Substitutions in a nanobody designed against an MmcQ/YjbR family protein

The target is an MmcQ/YjbR family DNA-binding protein from an Alphaproteobacteria bacterium.

Target sequence: MPSPADVRKIALALDGTTEVEHWGRPAFRTKKRIFAVIRPDGLYLHLPPERKEFLFKAAPQTFVKFMWGKTAEVIVQLGRISARELTALIREAWKSAAPSPKPPKKRVSSARNRRAPG

Starting nanobody, numbered sequentially: QVQLQESGGGLVQAGGSLRLSCAASGTDFSILIMGWYRQAPGKERELVAGIYGRSNPFYADSVKGRFTISRDNAKNTVYLQMNSLKPEDTAVYYCAVLVVLEGTGPDIETYWGQGTQVTVSS

All structures and binding outcomes described here are computational predictions, and none comes from an assay.

The first candidate carries Leu98Phe and Pro106Leu in CDR3. In the starting binder, Leu98 packs against target Phe54, while Pro106 touches Thr87 and makes a backbone hydrogen bond to Arg91. Predicted binding strength is far higher than for the starting design. In a shifted pose, Phe98 contacts both Arg51 and Phe54, and Leu106 lies against Arg84 and Ala88. Larger nonpolar side chains may cover these helical surfaces better, though neither substitution is tested alone. This candidate becomes the parent for further changes.

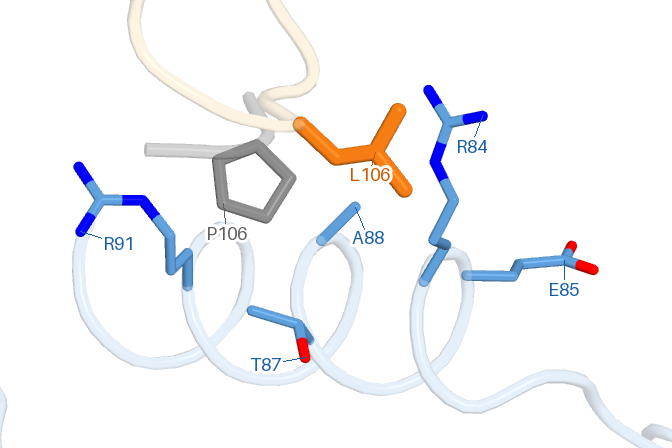
Pro106Leu near target Arg84, Thr87, Ala88 and Arg91, with the old side chain in gray, the new one in orange and target residues in blue. Here and below, any dashes link polar atoms that lie close in one sampled model; the discussion ignores those that don't recur across predictions.

Leu106Ile and Ile108Leu exchange isomers in CDR3. Leu106 touches target Arg84 and Ala88, and Ile108 touches Ala88 and Glu92, with a backbone hydrogen bond to Lys95. With both in place, the binder is predicted to underperform the parent by a wide margin. No reliable pose emerges, so contacts cannot explain the loss, although side-chain branching may matter here.

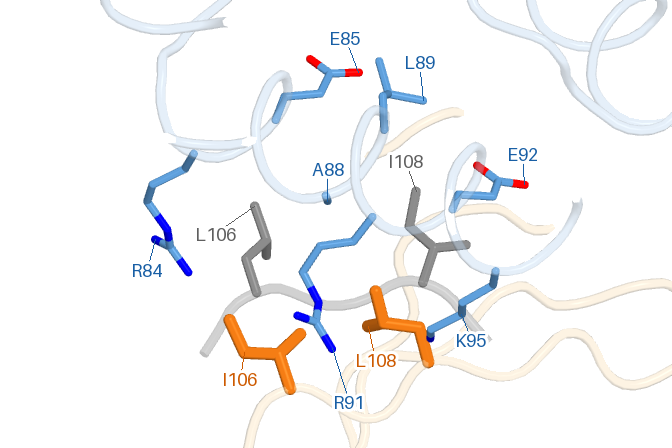
Leu106Ile and Ile108Leu overlaid on the parent's pose, near target Arg84, Ala88, Glu92 and Lys95.

Tyr52Arg replaces a CDR2 ring that rests on target Phe54, Leu55, Ala58 and Phe63 and hydrogen bonds to Glu85. According to the prediction, it makes the binder much worse at holding the target. The model cannot place this candidate with confidence. In this parent's pose, the largely nonpolar surroundings may suit a ring better than a charge.

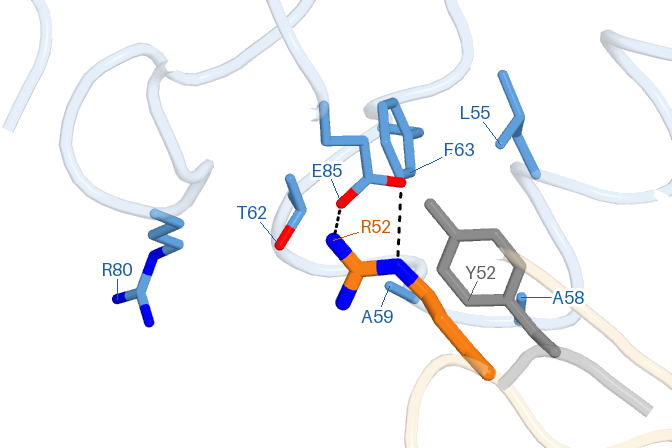
Tyr52Arg near target Leu55, Ala58, Phe63 and Glu85.

The next candidate combines Gly105Pro and Leu106Ile in CDR3. Gly105 has no consistent target contact, and Leu106 lies against Arg84 and Ala88. On introducing the pair, we see much looser predicted binding. Pro105 only grazes Arg91, Ile106 moves to Thr87, and binder Asp61 loses its salt bridge to target Lys57. Ile106 has now appeared in two poor candidates, which makes it suspect without isolating it.

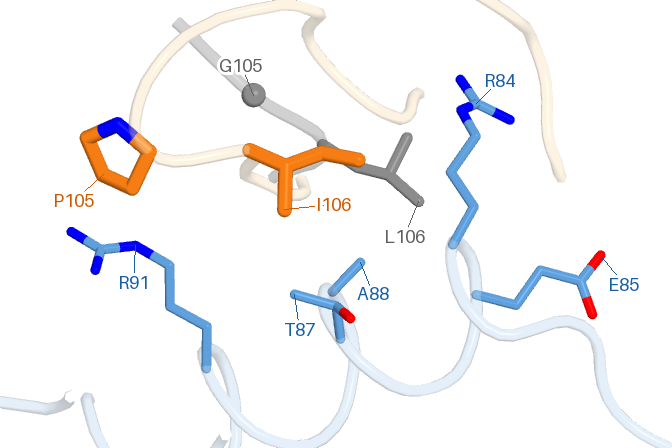
Gly105Pro and Leu106Ile near target Arg84, Thr87, Ala88 and Arg91.

Phe98Ile and Glu109Arg alter a CDR3 ring that contacts target Arg51 and Phe54 and an acid that pairs with Lys95. Together they are likely a setback in the model. Ile98 keeps both neighbors as the pose shifts, but Arg109 puts a positive charge beside Lys95. Trading attraction for repulsion plausibly contributes, and the parent stands.

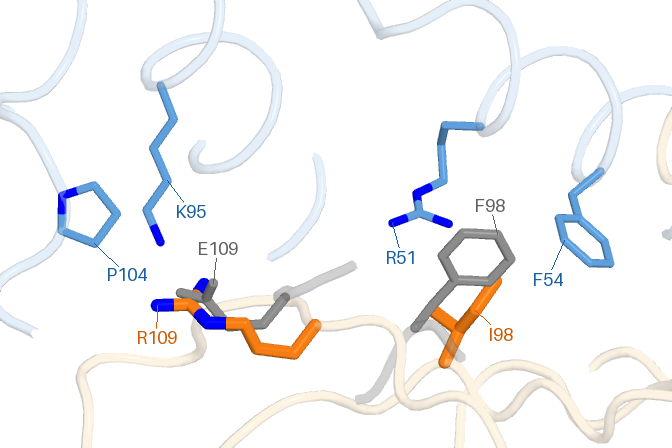
Phe98Ile and Glu109Arg near target Arg51, Phe54 and Lys95.

Phe58Tyr in CDR2 is paired with the reversion Phe98Leu. Binder Phe58 touches target Phe54, Lys57 and Ala58, and Phe98 touches Arg51 and Phe54. Computed binding strength seems higher than for the parent. The pose shifts again, leaving Tyr58 on Lys57 alone while Leu98 keeps both contacts. In CDR1, Leu32 gains Glu85, and Ile33 gains Leu55 and Ala58, so the benefit may come from how the whole binder sits. Both substitutions are carried forward.

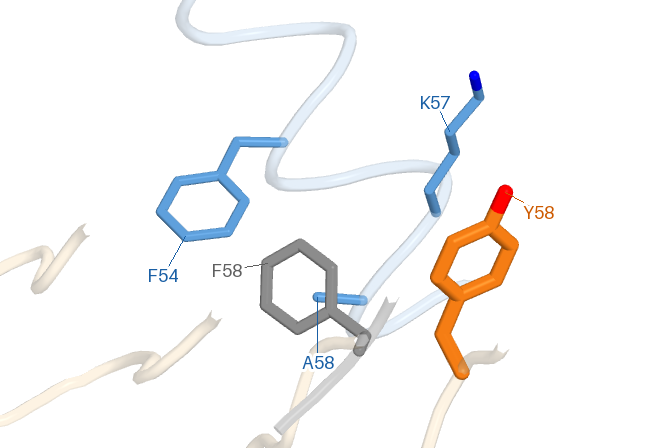
Phe58Tyr near target Phe54, Lys57 and Ala58.

Tyr52Arg is now made in the new parent, where Tyr52 contacts target Ala59 and Thr62 and hydrogen bonds to Glu85. With arginine in place, the binder is predicted to outperform the parent. Arg52 retains the packing, forms a salt bridge with Glu85, and hydrogen bonds to Thr62 and the Arg80 backbone. The earlier pose shift has probably brought position 52 within reach of these polar partners, which would explain why the same substitution fares so differently. Arg52 is retained.

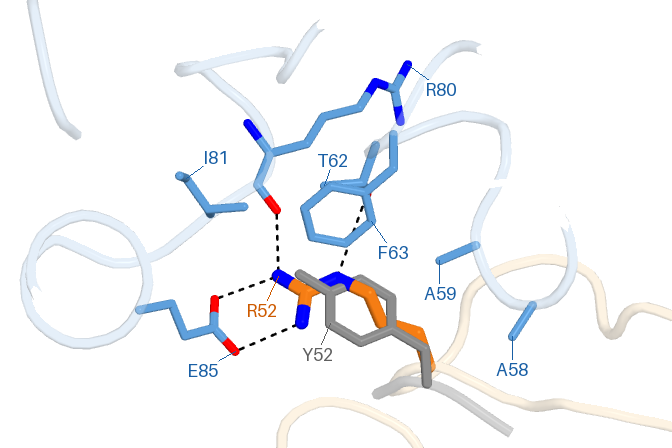
Tyr52Arg near target Ala59, Thr62, Arg80 and Glu85.

Glu102Leu and Gly105Pro both fall in CDR3. Glu102 packs against target Arg84 and forms a salt bridge with it, and Gly105 makes a backbone hydrogen bond to Arg91. According to the prediction, the pair makes the binder better at holding the target. Both polar interactions give way to packing, Leu102 on Arg84 and Pro105 on Arg91. Arginine's long side chain offers a surface for nonpolar contact, and proline may also stiffen the loop. Both enter the parent, with their separate contributions unknown.

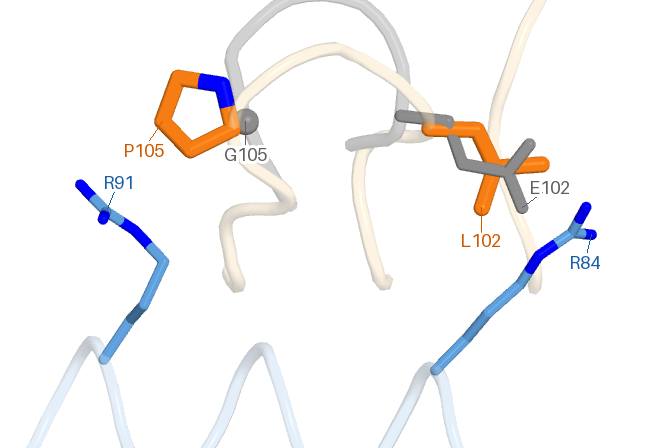
Glu102Leu and Gly105Pro near target Arg84 and Arg91.

Leu32Glu in CDR1 is combined with Arg52Tyr. Leu32 touches target Phe63 and Glu85, and Arg52 bonds to Thr62, the Arg80 backbone and Glu85. If we introduce both, the model shows looser binding. Glu32 loses Phe63 and sits near the like-charged Glu85, while Tyr52 hydrogen bonds only to Glu85. Repulsion and the loss of arginine's network may both contribute.

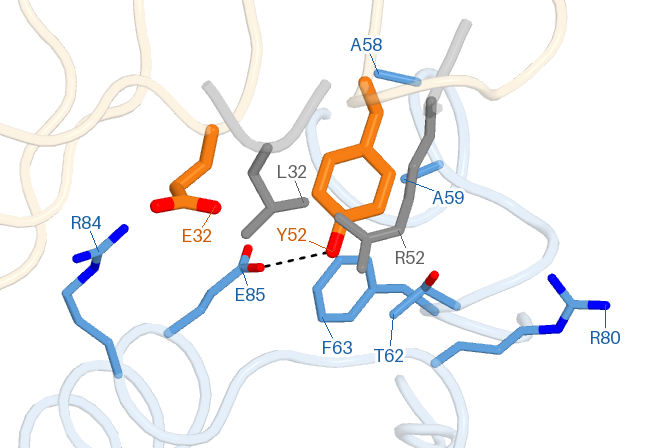
Leu32Glu and Arg52Tyr near target Thr62, Phe63, Arg80 and Glu85.

Arg52His alone changes the residue that links target Ala59, Thr62, Arg80 and Glu85. It is likely a step back in predicted binding. His52 keeps the packing and the Thr62 hydrogen bond but loses Arg80 and Glu85. Shorter and mostly uncharged, histidine apparently cannot span the same partners.

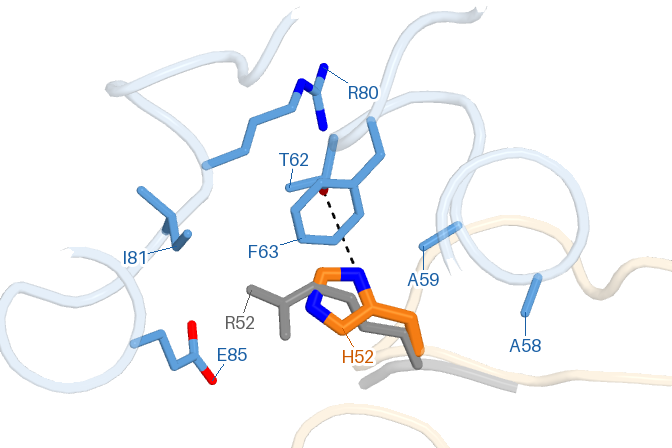
Arg52His near target Ala59, Thr62, Arg80 and Glu85.

Asp107Asn removes the charge from a CDR3 residue that forms salt bridges with target Arg91 and Lys95. Predicted binding strength seems about level with the parent's. Asn107 only brushes Ala88, Arg91 and Lys95, so the bridges appear to add little, perhaps because water competes for these charges. The parent keeps Asp107.

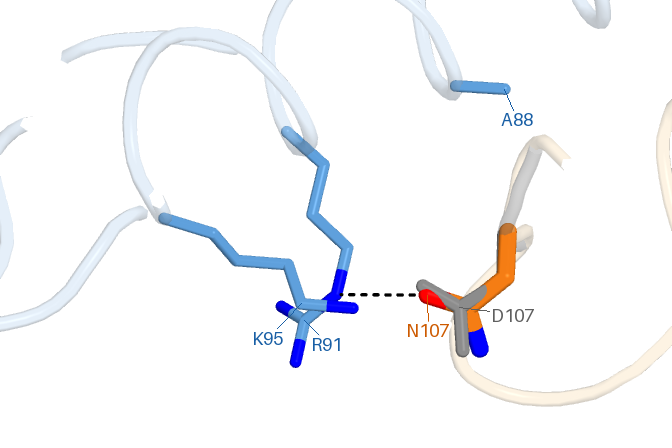
Asp107Asn near target Ala88, Arg91 and Lys95.

Ile33Tyr in CDR1 accompanies Thr110Glu in CDR3. Ile33 sits among target Phe54, Leu55, Ala58 and Ala59, and Thr110 hydrogen bonds to Arg51. With both in place, the binder falls far short of the parent in the prediction. No dependable pose is found. Tyrosine may be too large for that nonpolar site, but Glu110 cannot be ruled out as the cause.

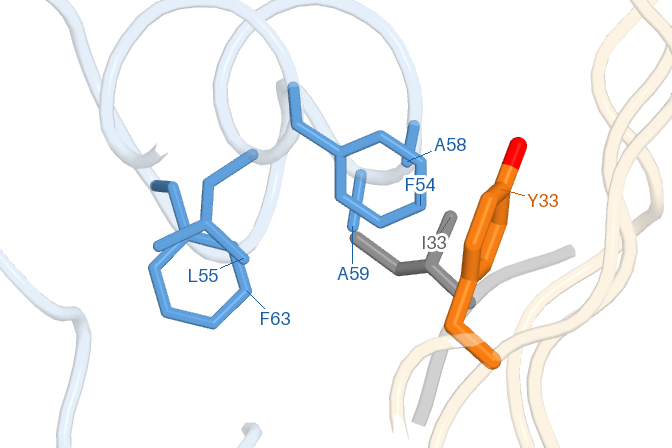
Ile33Tyr near target Phe54, Leu55, Ala58 and Ala59.

Tyr58Phe and Leu102Tyr change residues that rest on target Lys57 and Ala58 and on Arg84, respectively. The prediction has them making the binder much worse at holding the target. It docks differently, with Phe58 on Trp23 and Tyr102 on Lys70. These contacts do not show why the original site is abandoned, though earlier parents accommodate Phe58, which casts more suspicion on Tyr102.

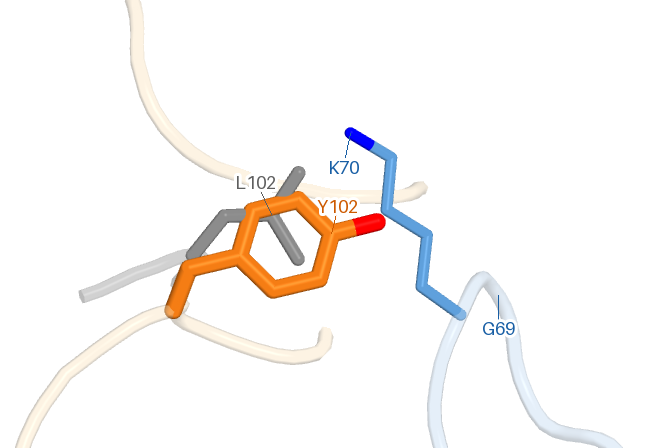
Leu102Tyr near target Gly69 and Lys70, with the parent overlaid on the new pose.

Arg52Glu is paired with Ile108Val. Arg52 bonds to target Thr62, Arg80 and Glu85, and Ile108 packs against Leu89 and Glu92. Introducing the two gives much looser modelled binding. The binder relocates, with Glu52 pairing with Arg25 and Arg39, and Val108 touching Trp68. At the original site Glu52 would face Glu85, and valine would fill less space, so either could drive the move.

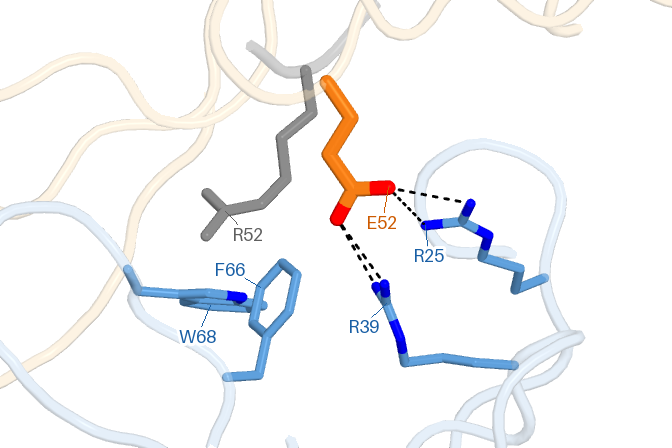
Arg52Glu near target Arg25 and Arg39, with the parent overlaid on the new pose.

Leu32Tyr enlarges the CDR1 side chain that touches target Phe63 and Glu85. It is likely a large setback for predicted binding. The model gives no trustworthy pose, so crowding by the ring is only an inference, but this substitution alone accounts for the loss.

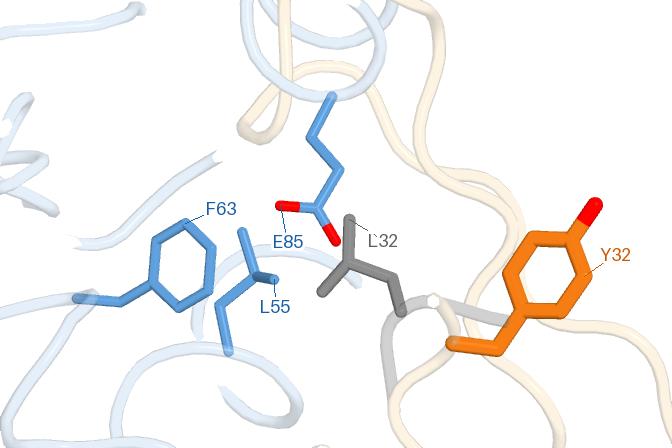
Leu32Tyr overlaid on the parent's pose, near target Leu55, Phe63 and Glu85.

Tyr58His and Leu106Trp replace residues that contact target Lys57 and Ala58, and Arg84 and Thr87, respectively. Computed binding strength seems lower than for the parent. His58 keeps Lys57 and trades Ala58 for Pro60, while Trp106 retains leucine's partners. The contacts give no clear explanation for the decline.

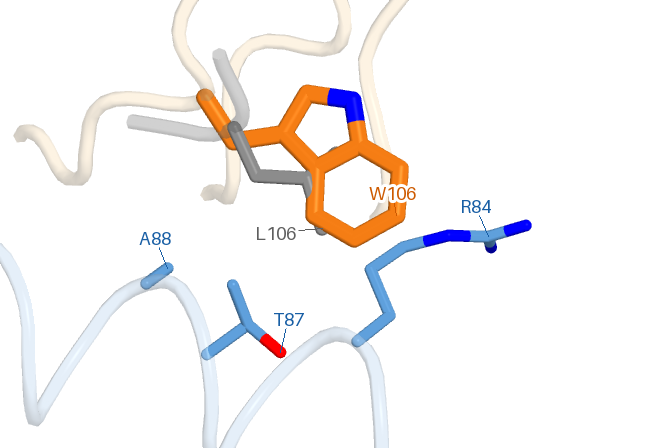
Leu106Trp near target Arg84, Thr87 and Ala88.

The best design overall is therefore the parent carrying Tyr52Arg, Phe58Tyr, Glu102Leu, Gly105Pro and Pro106Leu. It has a confidently modelled interface and is predicted to bind far better than the starting nanobody.

Final sequence: QVQLQESGGGLVQAGGSLRLSCAASGTDFSILIMGWYRQAPGKERELVAGIRGRSNPYYADSVKGRFTISRDNAKNTVYLQMNSLKPEDTAVYYCAVLVVLLGTPLDIETYWGQGTQVTVSS

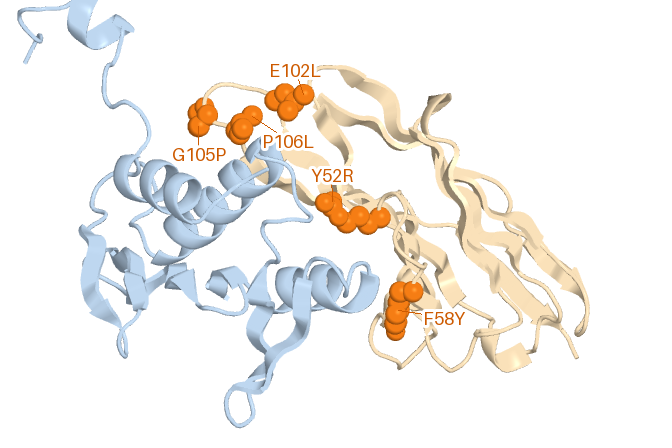
The final complex, with the target in pale blue, the binder in pale orange and side chains that differ from the start as orange spheres.

The predictions favor a binder that covers two neighboring surfaces. Around target Phe54, Leu55, Ala58 and Phe63, they favor aliphatic side chains at binder positions 32, 33 and 98, supported by framework Tyr37 and Leu47, with Tyr58 against target Lys57. Along the target helix from Arg84 to Glu92, they favor nonpolar packing by binder Val100, Leu102, Pro105, Leu106 and Ile108, although most of this evidence comes from paired substitutions. Between the surfaces, arginine is preferred at binder position 52, provided the pose lets it reach target Thr62, Arg80 and Glu85, whereas the charge at binder position 107 seems dispensable.

The predictions disfavor tyrosine at binder position 32 and, in the final pose, histidine at 52. Less directly, they argue against large rings at 33, 102 and 106, isoleucine at 106, acids facing target Glu85 and a positive charge beside target Lys95.